A binder for this site on the tetratricopeptide repeat protein from Saprospiraceae bacterium faces a mixed chemical problem. The surface is mostly helical, with methionine, leucine and aromatic side chains lying among charged and polar groups. An antibody Fv must cover the nonpolar parts without stranding the polar ones away from water or a hydrogen-bonding partner. All structures and effects on binding described here are computed, not measured.

Target sequence: MDRVALLTSYLEETPDDPFLHFALAQEYANQQKTEEAIKKYEYLLREHPDYVGTYYHAGQAYEQLDNAERAMEIYNLGINVALRLQDKHSASELEGVKMLLEEKL

Starting Fv: VH: QVQLQQSGAELVRPGTSVKVSCKASGYTFKYILMQWIKQRPGQGLEWIGVIVPDLDETDYNANFKGKATLTADKSSSIVYMQLSSLTSDDSAVYFCARKLLLTMDGLDYWGQGTTLTVSS VL: DVVMTQTPLSLPVSLGDQASISCSSSQSLDGADGNSYLHWYLQKPGQSPKLLIYKASNRASGVPDRFSGSGSGTYFTLKISRVEAEDLGVYFCSQSLPVRTTFGGGTKLEIK

A model of the two together, with the target as the first chain:
Amino acid sequence: MDRVALLTSYLEETPDDPFLHFALAQEYANQQKTEEAIKKYEYLLREHPDYVGTYYHAGQAYEQLDNAERAMEIYNLGINVALRLQDKHSASELEGVKMLLEEKL
Amino acid sequence: QVQLQQSGAELVRPGTSVKVSCKASGYTFKYILMQWIKQRPGQGLEWIGVIVPDLDETDYNANFKGKATLTADKSSSIVYMQLSSLTSDDSAVYFCARKLLLTMDGLDYWGQGTTLTVSS
Amino acid sequence: DVVMTQTPLSLPVSLGDQASISCSSSQSLDGADGNSYLHWYLQKPGQSPKLLIYKASNRASGVPDRFSGSGSGTYFTLKISRVEAEDLGVYFCSQSLPVRTTFGGGTKLEIK
């Protein structure tokens, strides 16, 4: 039994559900299928830009692929979204990982 | 108010079968991984298997393949476990427990347990 | 399957003592999301197990703050800062990284 298959079956009923796409992205990442995870994160960034959870994880996935430029763009986008939605916790979390990435460059 | 209500205690003879139920209330069956767990007296917890009621998908511990069969009735929010070819080793308390597919936060709700006694 | 190993099997204490229980896994329980998919349960005599700690360190609703969990990767610890009579029972760890669930062997917390 594979969690990707279960989530994909549910997605057939509600193909636009950001929660299902996010859970699927997270499971791809857990299976070390980073590029499949990124495809789902990019869908979420495009179709559900206010789904704040995407930005941290998408940025981390791009760092894992050594794409610091895209990771930085995503963290900055996420900070702007989190502040607009008055989500101080998410904004603080994203600022933290942005700072850590800046220290590596 | 999430609740898992199991069927009552069973006293059965060796070589027969038994069917235990677990009724879910207070939420929908959607995104549920319903687990079944065995506990012999004074012993630890042994995972039997899992059913996804919405999708009718199952997976089993190898030790329970051929022993346990999991089914679900989605319309009534009940899952079932059938145990076959009963022996005294099957005497135990059996629990159903819920795991959420979307968070995987462990087993957040447990049924009260069903005591099975297999005696000659 | 992921094998979970729990120590000690029995932990005799006096009320008011600190207690510490360990759990290890045959493979990492860390997810890419930064969570560790390790959970702790308490089973009091005659009752069903109840979730105490989920994802290594998060207390379930209604769990007193004298319970704390820590660890990552393959090694995890549950601590009780001051044991009370209501804390006695059997503690189990489990993992939920794959859909299949596995449990540690249990630790009985009992009075000396």

Numbering runs sequentially along each chain and follows no antibody scheme. In the starting model, the heavy-chain loops gather around target M1, R3, L6 and Y10, while light-chain CDR-L1 reaches target A29 and N30. Each step mutates the best design so far.

## Step 1

Per the model, heavy-chain Y31K+V50N with light-chain L97G probably impairs recognition of the target severely. Beforehand, heavy-chain Y31 in CDR-H1 lies against target Y10 and L20, heavy-chain V50 meets target M1, and light-chain L97 grazes target N30. The variant cannot be placed reliably. All three mutations remove nonpolar surface, a plausible but shared cause.

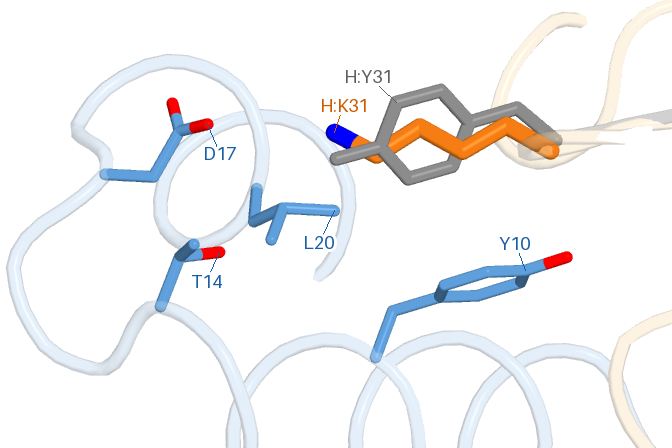
Heavy-chain Y31K, laid onto the earlier pose, with the old side chain gray, the new one orange, and target Y10, T14, D17 and L20 blue. Throughout, dashed lines are the polar contacts of just the one model drawn; some don't hold up in repeat predictions, and the text doesn't count them.

## Step 2

Swap in heavy-chain Y31K+V50M+L102K and the Fv ends up a much weaker predicted binder. In the parent, heavy-chain L102 in CDR-H3 forms a backbone hydrogen bond with target R3. The variant has no dependable structure, but lysine here could bring positive charge near that arginine, and the aromatic ring at heavy-chain 31 is again missing.

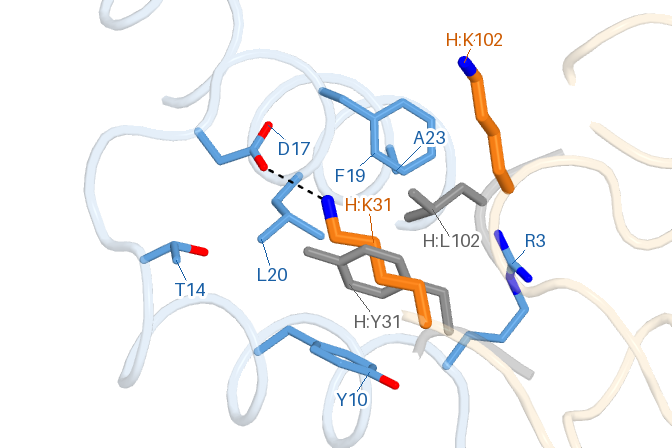
Heavy-chain Y31K+L102K with target R3, Y10, F19, L20 and A23.

## Step 3

The heavy-chain V50I+L102F change seems to hurt predicted binding badly. The original residues contact target M1 and R3, respectively, and the model finds no convincing arrangement for their replacements. Both mutations preserve hydrophobic character, so the difficulty may be one of size or shape.

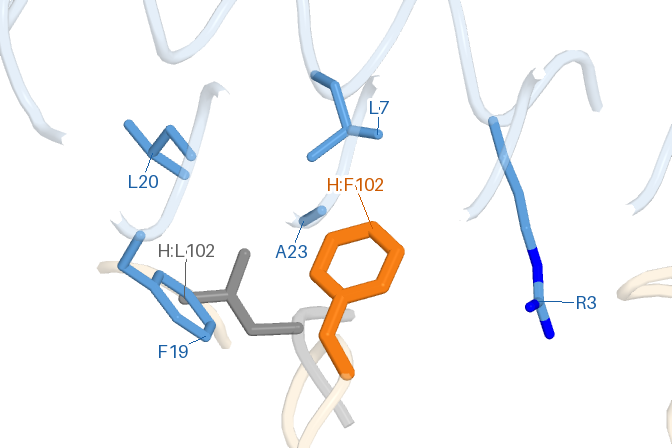
Heavy-chain L102F with target R3, L7, F19, L20 and A23.

## Step 4

Heavy-chain D56G+E57K is computed to be favorable for binding and is carried forward. In CDR-H2, position 56 has no stable target contact before or after. Heavy-chain E57 rests on target L6, whereas the lysine only brushes target M1, L6 and S9. These contacts do not explain the gain. Removing two carboxylates may suit a target that is acidic overall, or glycine may relax the loop.

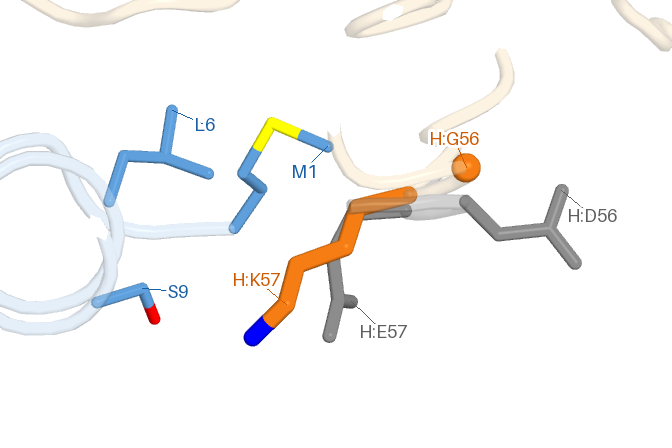
Heavy-chain D56G+E57K with target M1, L6 and S9.

## Step 5

Heavy-chain Y31I+D59I+L101I likely gives a far poorer binder than the best design so far, according to the model. Originally, these residues cover target Y10 and L20, M1, and R3, L6, L7 and Y10, respectively. The variant docks differently: heavy-chain I31 meets target F22 and Y51, heavy-chain I101 meets target Q26, and heavy-chain I59 has no lasting partner. Hydrophobicity alone apparently does not hold the original arrangement.

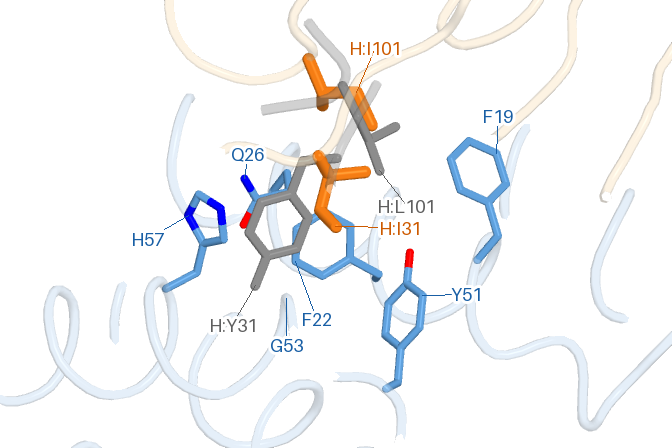
Heavy-chain Y31I+L101I, with the old binder laid onto the new pose, near target F22, Q26 and Y51.

## Step 6

Per the model, heavy-chain L55V+T103E probably impairs recognition. Heavy-chain L55 leans on target Y10, while the shorter valine only skims Y10 and L6. Glutamate at heavy-chain 103 loses threonine's faint contact with target R3 and forms no stable salt bridge in exchange. Either loss could contribute.

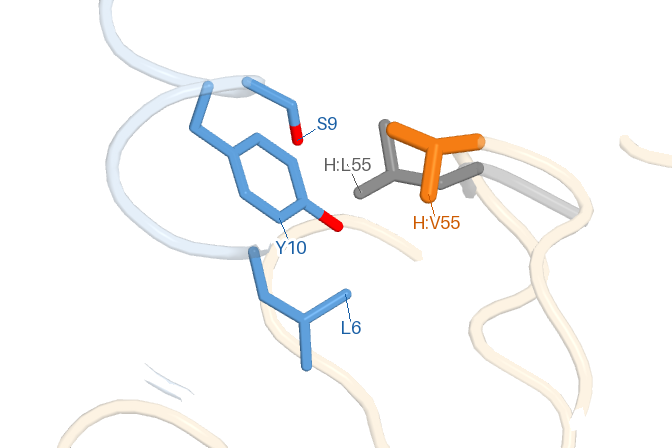
Heavy-chain L55V with target L6, S9 and Y10.

## Step 7

Swap in light-chain Y37I+P98T and the Fv ends up a stronger predicted binder, so both mutations are kept. Light-chain 37 still only grazes target N30, and light-chain 98 still lacks a steady contact. Elsewhere, light-chain D33 gains a hydrogen bond to target H57 and contact with target Q60. The benefit may therefore be indirect, through repositioning of CDR-L1.

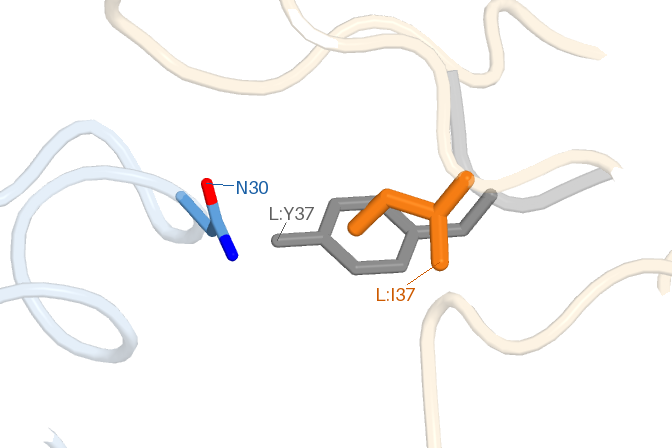
Light-chain Y37I with target N30.

## Step 8

Combining heavy-chain K57E with light-chain G31A seems to hurt modelled binding greatly. Locally, little is lost: the glutamate keeps the contact that lysine now makes with target L6 and adds M1, while alanine, like glycine, brushes target N30. However, light-chain D33 releases target H57 and Q60, heavy-chain L102 loses its backbone bond to target R3, and heavy-chain D54 approaches the like-charged target E13. Charge repulsion and a disturbed CDR-L1 are both possible causes.

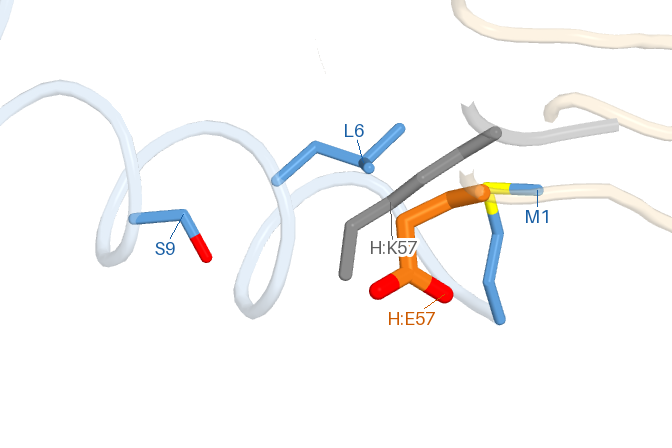
Heavy-chain K57E with target M1, L6 and S9.

## Step 9

Heavy-chain D54G+L107M is predicted to be roughly neutral for binding and is not kept. Glycine gives up the aspartate's hydrogen bond and most of its contact with target Y10, and heavy-chain 107 stays off the interface. Heavy-chain Y31 gains a hydrogen bond to target D17, and heavy-chain L55 settles against target L6 and S9, which may compensate.

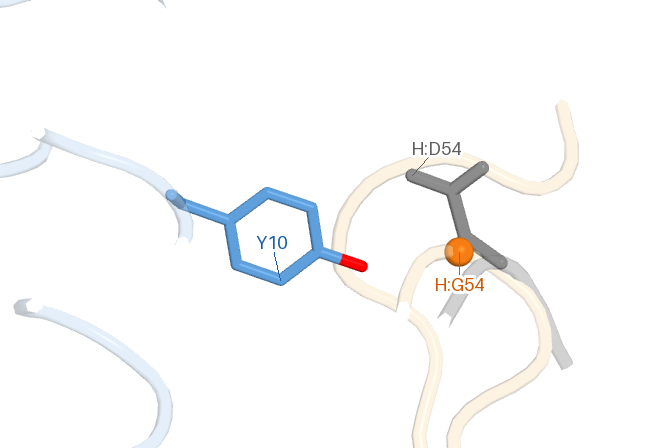
Heavy-chain D54G with target Y10.

## Step 10

With heavy-chain K57S and light-chain G31A, the Fv is expected to bind far more poorly than the best design so far. The parent residues contact target L6 and, faintly, N30, but the variant's placement is uncertain. Light-chain G31A is shared with step 8, which casts suspicion on it, although both steps also remove heavy-chain K57.

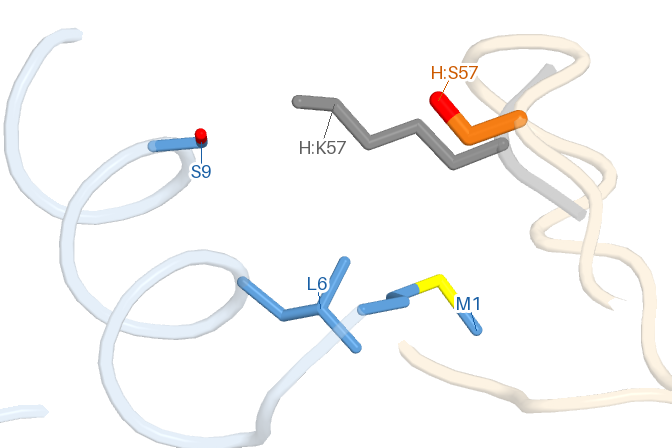
Heavy-chain K57S, laid onto the earlier pose, with target M1, L6 and S9.

## Step 11

Per the model, heavy-chain T58S+D59E probably leaves recognition intact. Heavy-chain 58 stays at the fringe of target M1. At heavy-chain 59, aspartate's packing against M1 gives way to a hydrogen bond from the longer glutamate to the M1 backbone. The exchange appears even, and the pair is not adopted.

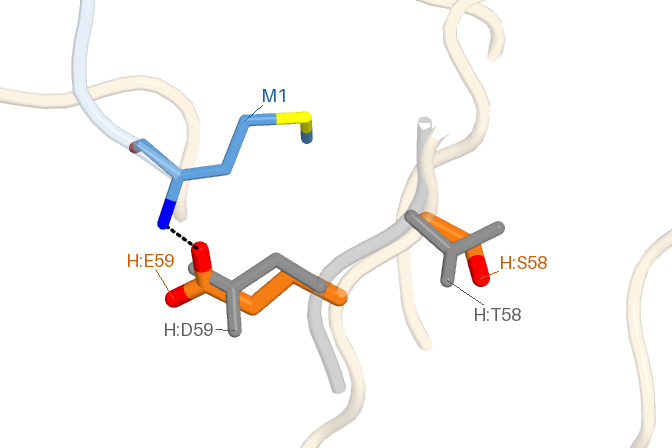
Heavy-chain T58S+D59E with target M1.

## Step 12

Swap in heavy-chain L33F+L102F and light-chain V99E, and predicted binding ends up much weaker. Beforehand, heavy-chain L33 grazes target L6, heavy-chain L102 contacts target R3 and A23, and light-chain V99 covers target M1. No trustworthy pose emerges. Phenylalanine at heavy-chain 102 may be too bulky, consistent with step 3, but the second ring or a carboxylate beside methionine could also be responsible.

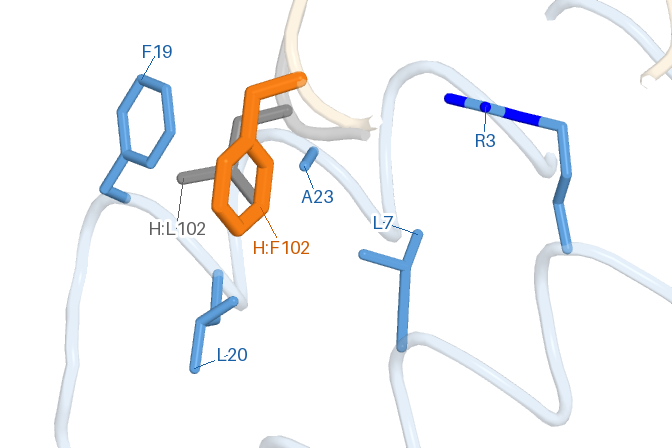
Heavy-chain L102F with target R3, L7, F19, L20 and A23.

## Step 13

The heavy-chain L55V+L101I+L102V change seems to hurt computed binding sharply. Heavy-chain 55 and 101 both lose contact with target Y10, and heavy-chain D54 loses its hydrogen bond to it while nearing target E13. Heavy-chain V102, by contrast, retains target R3 and A23 and adds F19. This points to the uncovering of Y10: valine and isoleucine branch closer to the backbone than leucine and may not reach the ring as well.

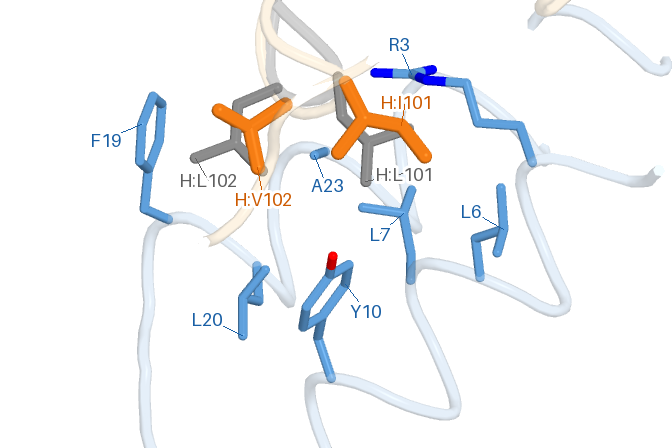
Heavy-chain L101I+L102V with target R3, L6, L7, Y10, F19 and A23.

## Step 14

Heavy-chain L102V with light-chain D33E+I37L is predicted to be favorable for binding, and all three are carried forward. Valine loses the backbone bond to target R3 but lies against target F19 as well as A23. Light-chain E33 keeps the hydrogen bond to target H57 and the contact with Q60, and now rests against H57 instead of Y56. Light-chain L37 has no steady contact.

In addition, heavy-chain Y31 reaches target F19, light-chain G31 forms a backbone bond to target Q32, and light-chain A32 closes against target N30. The fit appears better on both chains, though no single mutation can be credited.

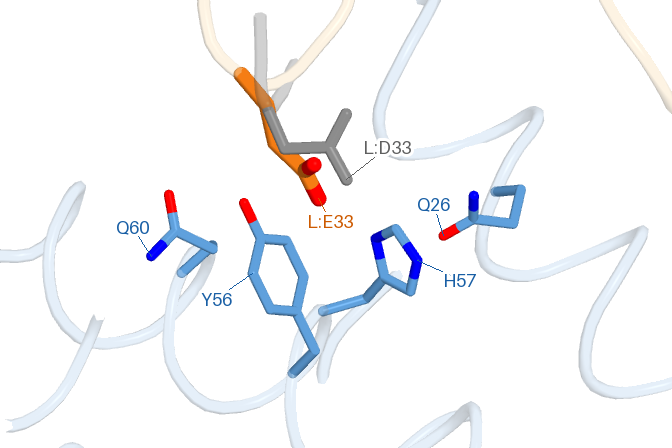
Light-chain D33E with target Q26, Y56, H57 and Q60.

## Step 15

Heavy-chain L55V+L101V with light-chain E33T likely makes a far poorer binder in the model than the best design so far. The variant lacks a reliable pose. Both parent leucines touch target Y10, and the glutamate bonds to target H57, so shortening all three plausibly loosens two parts of the interface at once.

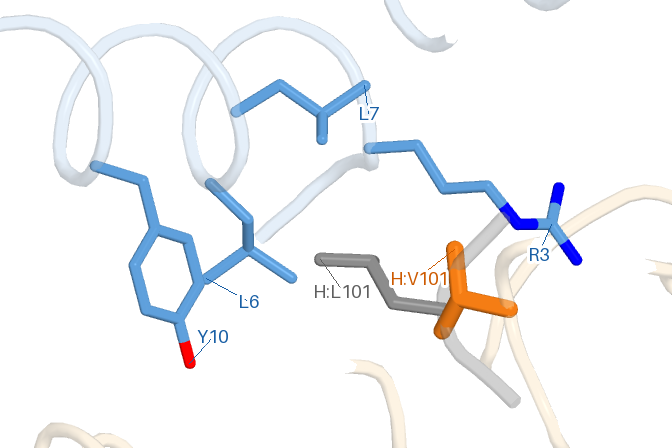
Heavy-chain L101V, laid onto the earlier pose, with target R3, L6, L7 and Y10.

## Step 16

Per the model, heavy-chain V52F+D54E+L101D probably impairs recognition severely. Heavy-chain V52 normally sits against target M1 and L6, and heavy-chain D54 against target Y10. The new contacts cannot be assigned. Aspartate at heavy-chain 101 would put a charge among target L6, L7 and Y10, where shedding water should be costly, and the phenylalanine may add crowding.

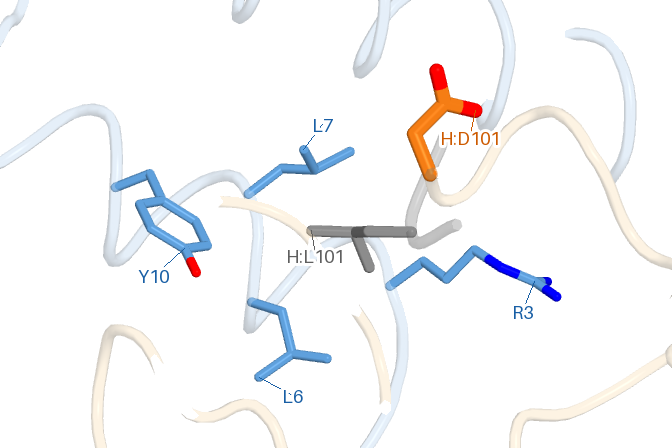
Heavy-chain L101D, laid onto the earlier pose, with target R3, L6, L7 and Y10.

## Step 17

Swap in heavy-chain Y31M+L55W and the Fv is predicted to end up a much weaker binder. The tyrosine spans target Y10, F19 and L20, and the leucine also meets Y10. The model cannot settle on a new complex. Methionine may be a poor substitute for a flat ring, and tryptophan may overfill the leucine's space.

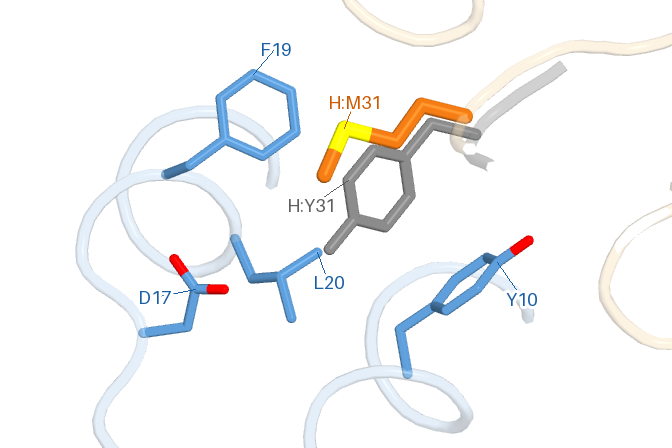
Heavy-chain Y31M, laid onto the earlier pose, with target Y10, D17, F19 and L20.

## Step 18

Heavy-chain K30T with light-chain G31S+S96I seems to hurt predicted binding badly. Heavy-chain 30 loses only a glancing contact with target Y10. Light-chain 31 trades its backbone bond to target Q32 for contact with N30, and light-chain 96 loses its backbone bond to target R3. Light-chain A32 also loses its bond to target N30. The new side chains may shift the loop backbones, at a cost that a new bond from light-chain E33 to target Q26 does not repay.

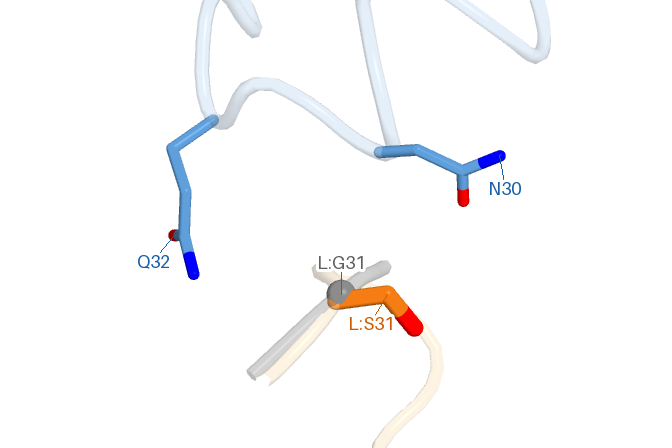
Light-chain G31S with target N30 and Q32.

## The resulting design

The best design overall comes from step 14 and is predicted, with a confident interface, to bind far better than the start. It carries heavy-chain D56G+E57K+L102V and light-chain D33E+Y37L+P98T.

Final Fv: VH: QVQLQQSGAELVRPGTSVKVSCKASGYTFKYILMQWIKQRPGQGLEWIGVIVPDLGKTDYNANFKGKATLTADKSSSIVYMQLSSLTSDDSAVYFCARKLLVTMDGLDYWGQGTTLTVSS VL: DVVMTQTPLSLPVSLGDQASISCSSSQSLDGAEGNSLLHWYLQKPGQSPKLLIYKASNRASGVPDRFSGSGSGTYFTLKISRVEAEDLGVYFCSQSLTVRTTFGGGTKLEIK

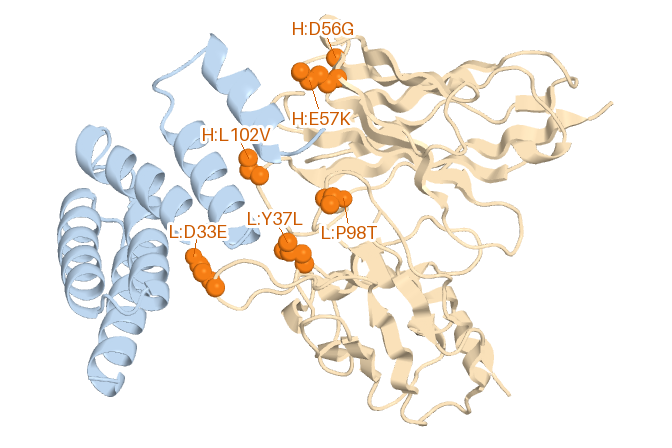
The final complex, with the target pale blue, the binder pale orange, and side chains that differ from the start as orange spheres.

## What the target wants

The predictions favor a closely fitted nonpolar cover around target Y10: tyrosine at heavy-chain 31 and leucines at heavy-chain 55 and 101. Modest aliphatic side chains extend it, with heavy-chain V102 against target F19 and A23, and heavy-chain V52 and light-chain V99 against target M1.

The favored polar contacts rely largely on backbone bonds, from heavy-chain L101 and light-chain S96 and L97 to target R3, and from light-chain G31 and A32 to target Q32 and N30. A carboxylate at light-chain 33 engages target H57. A less acidic CDR-H2, with heavy-chain G56 and K57, is also preferred, while heavy-chain 54 and 59 tolerate some change.

The predictions disfavor combinations that remove the ring at heavy-chain 31, replace the leucines at heavy-chain 55 or 101, put phenylalanine or lysine at heavy-chain 102, or add a side chain to light-chain G31. Because every mutation is tested alongside others, these single-position preferences remain inferences.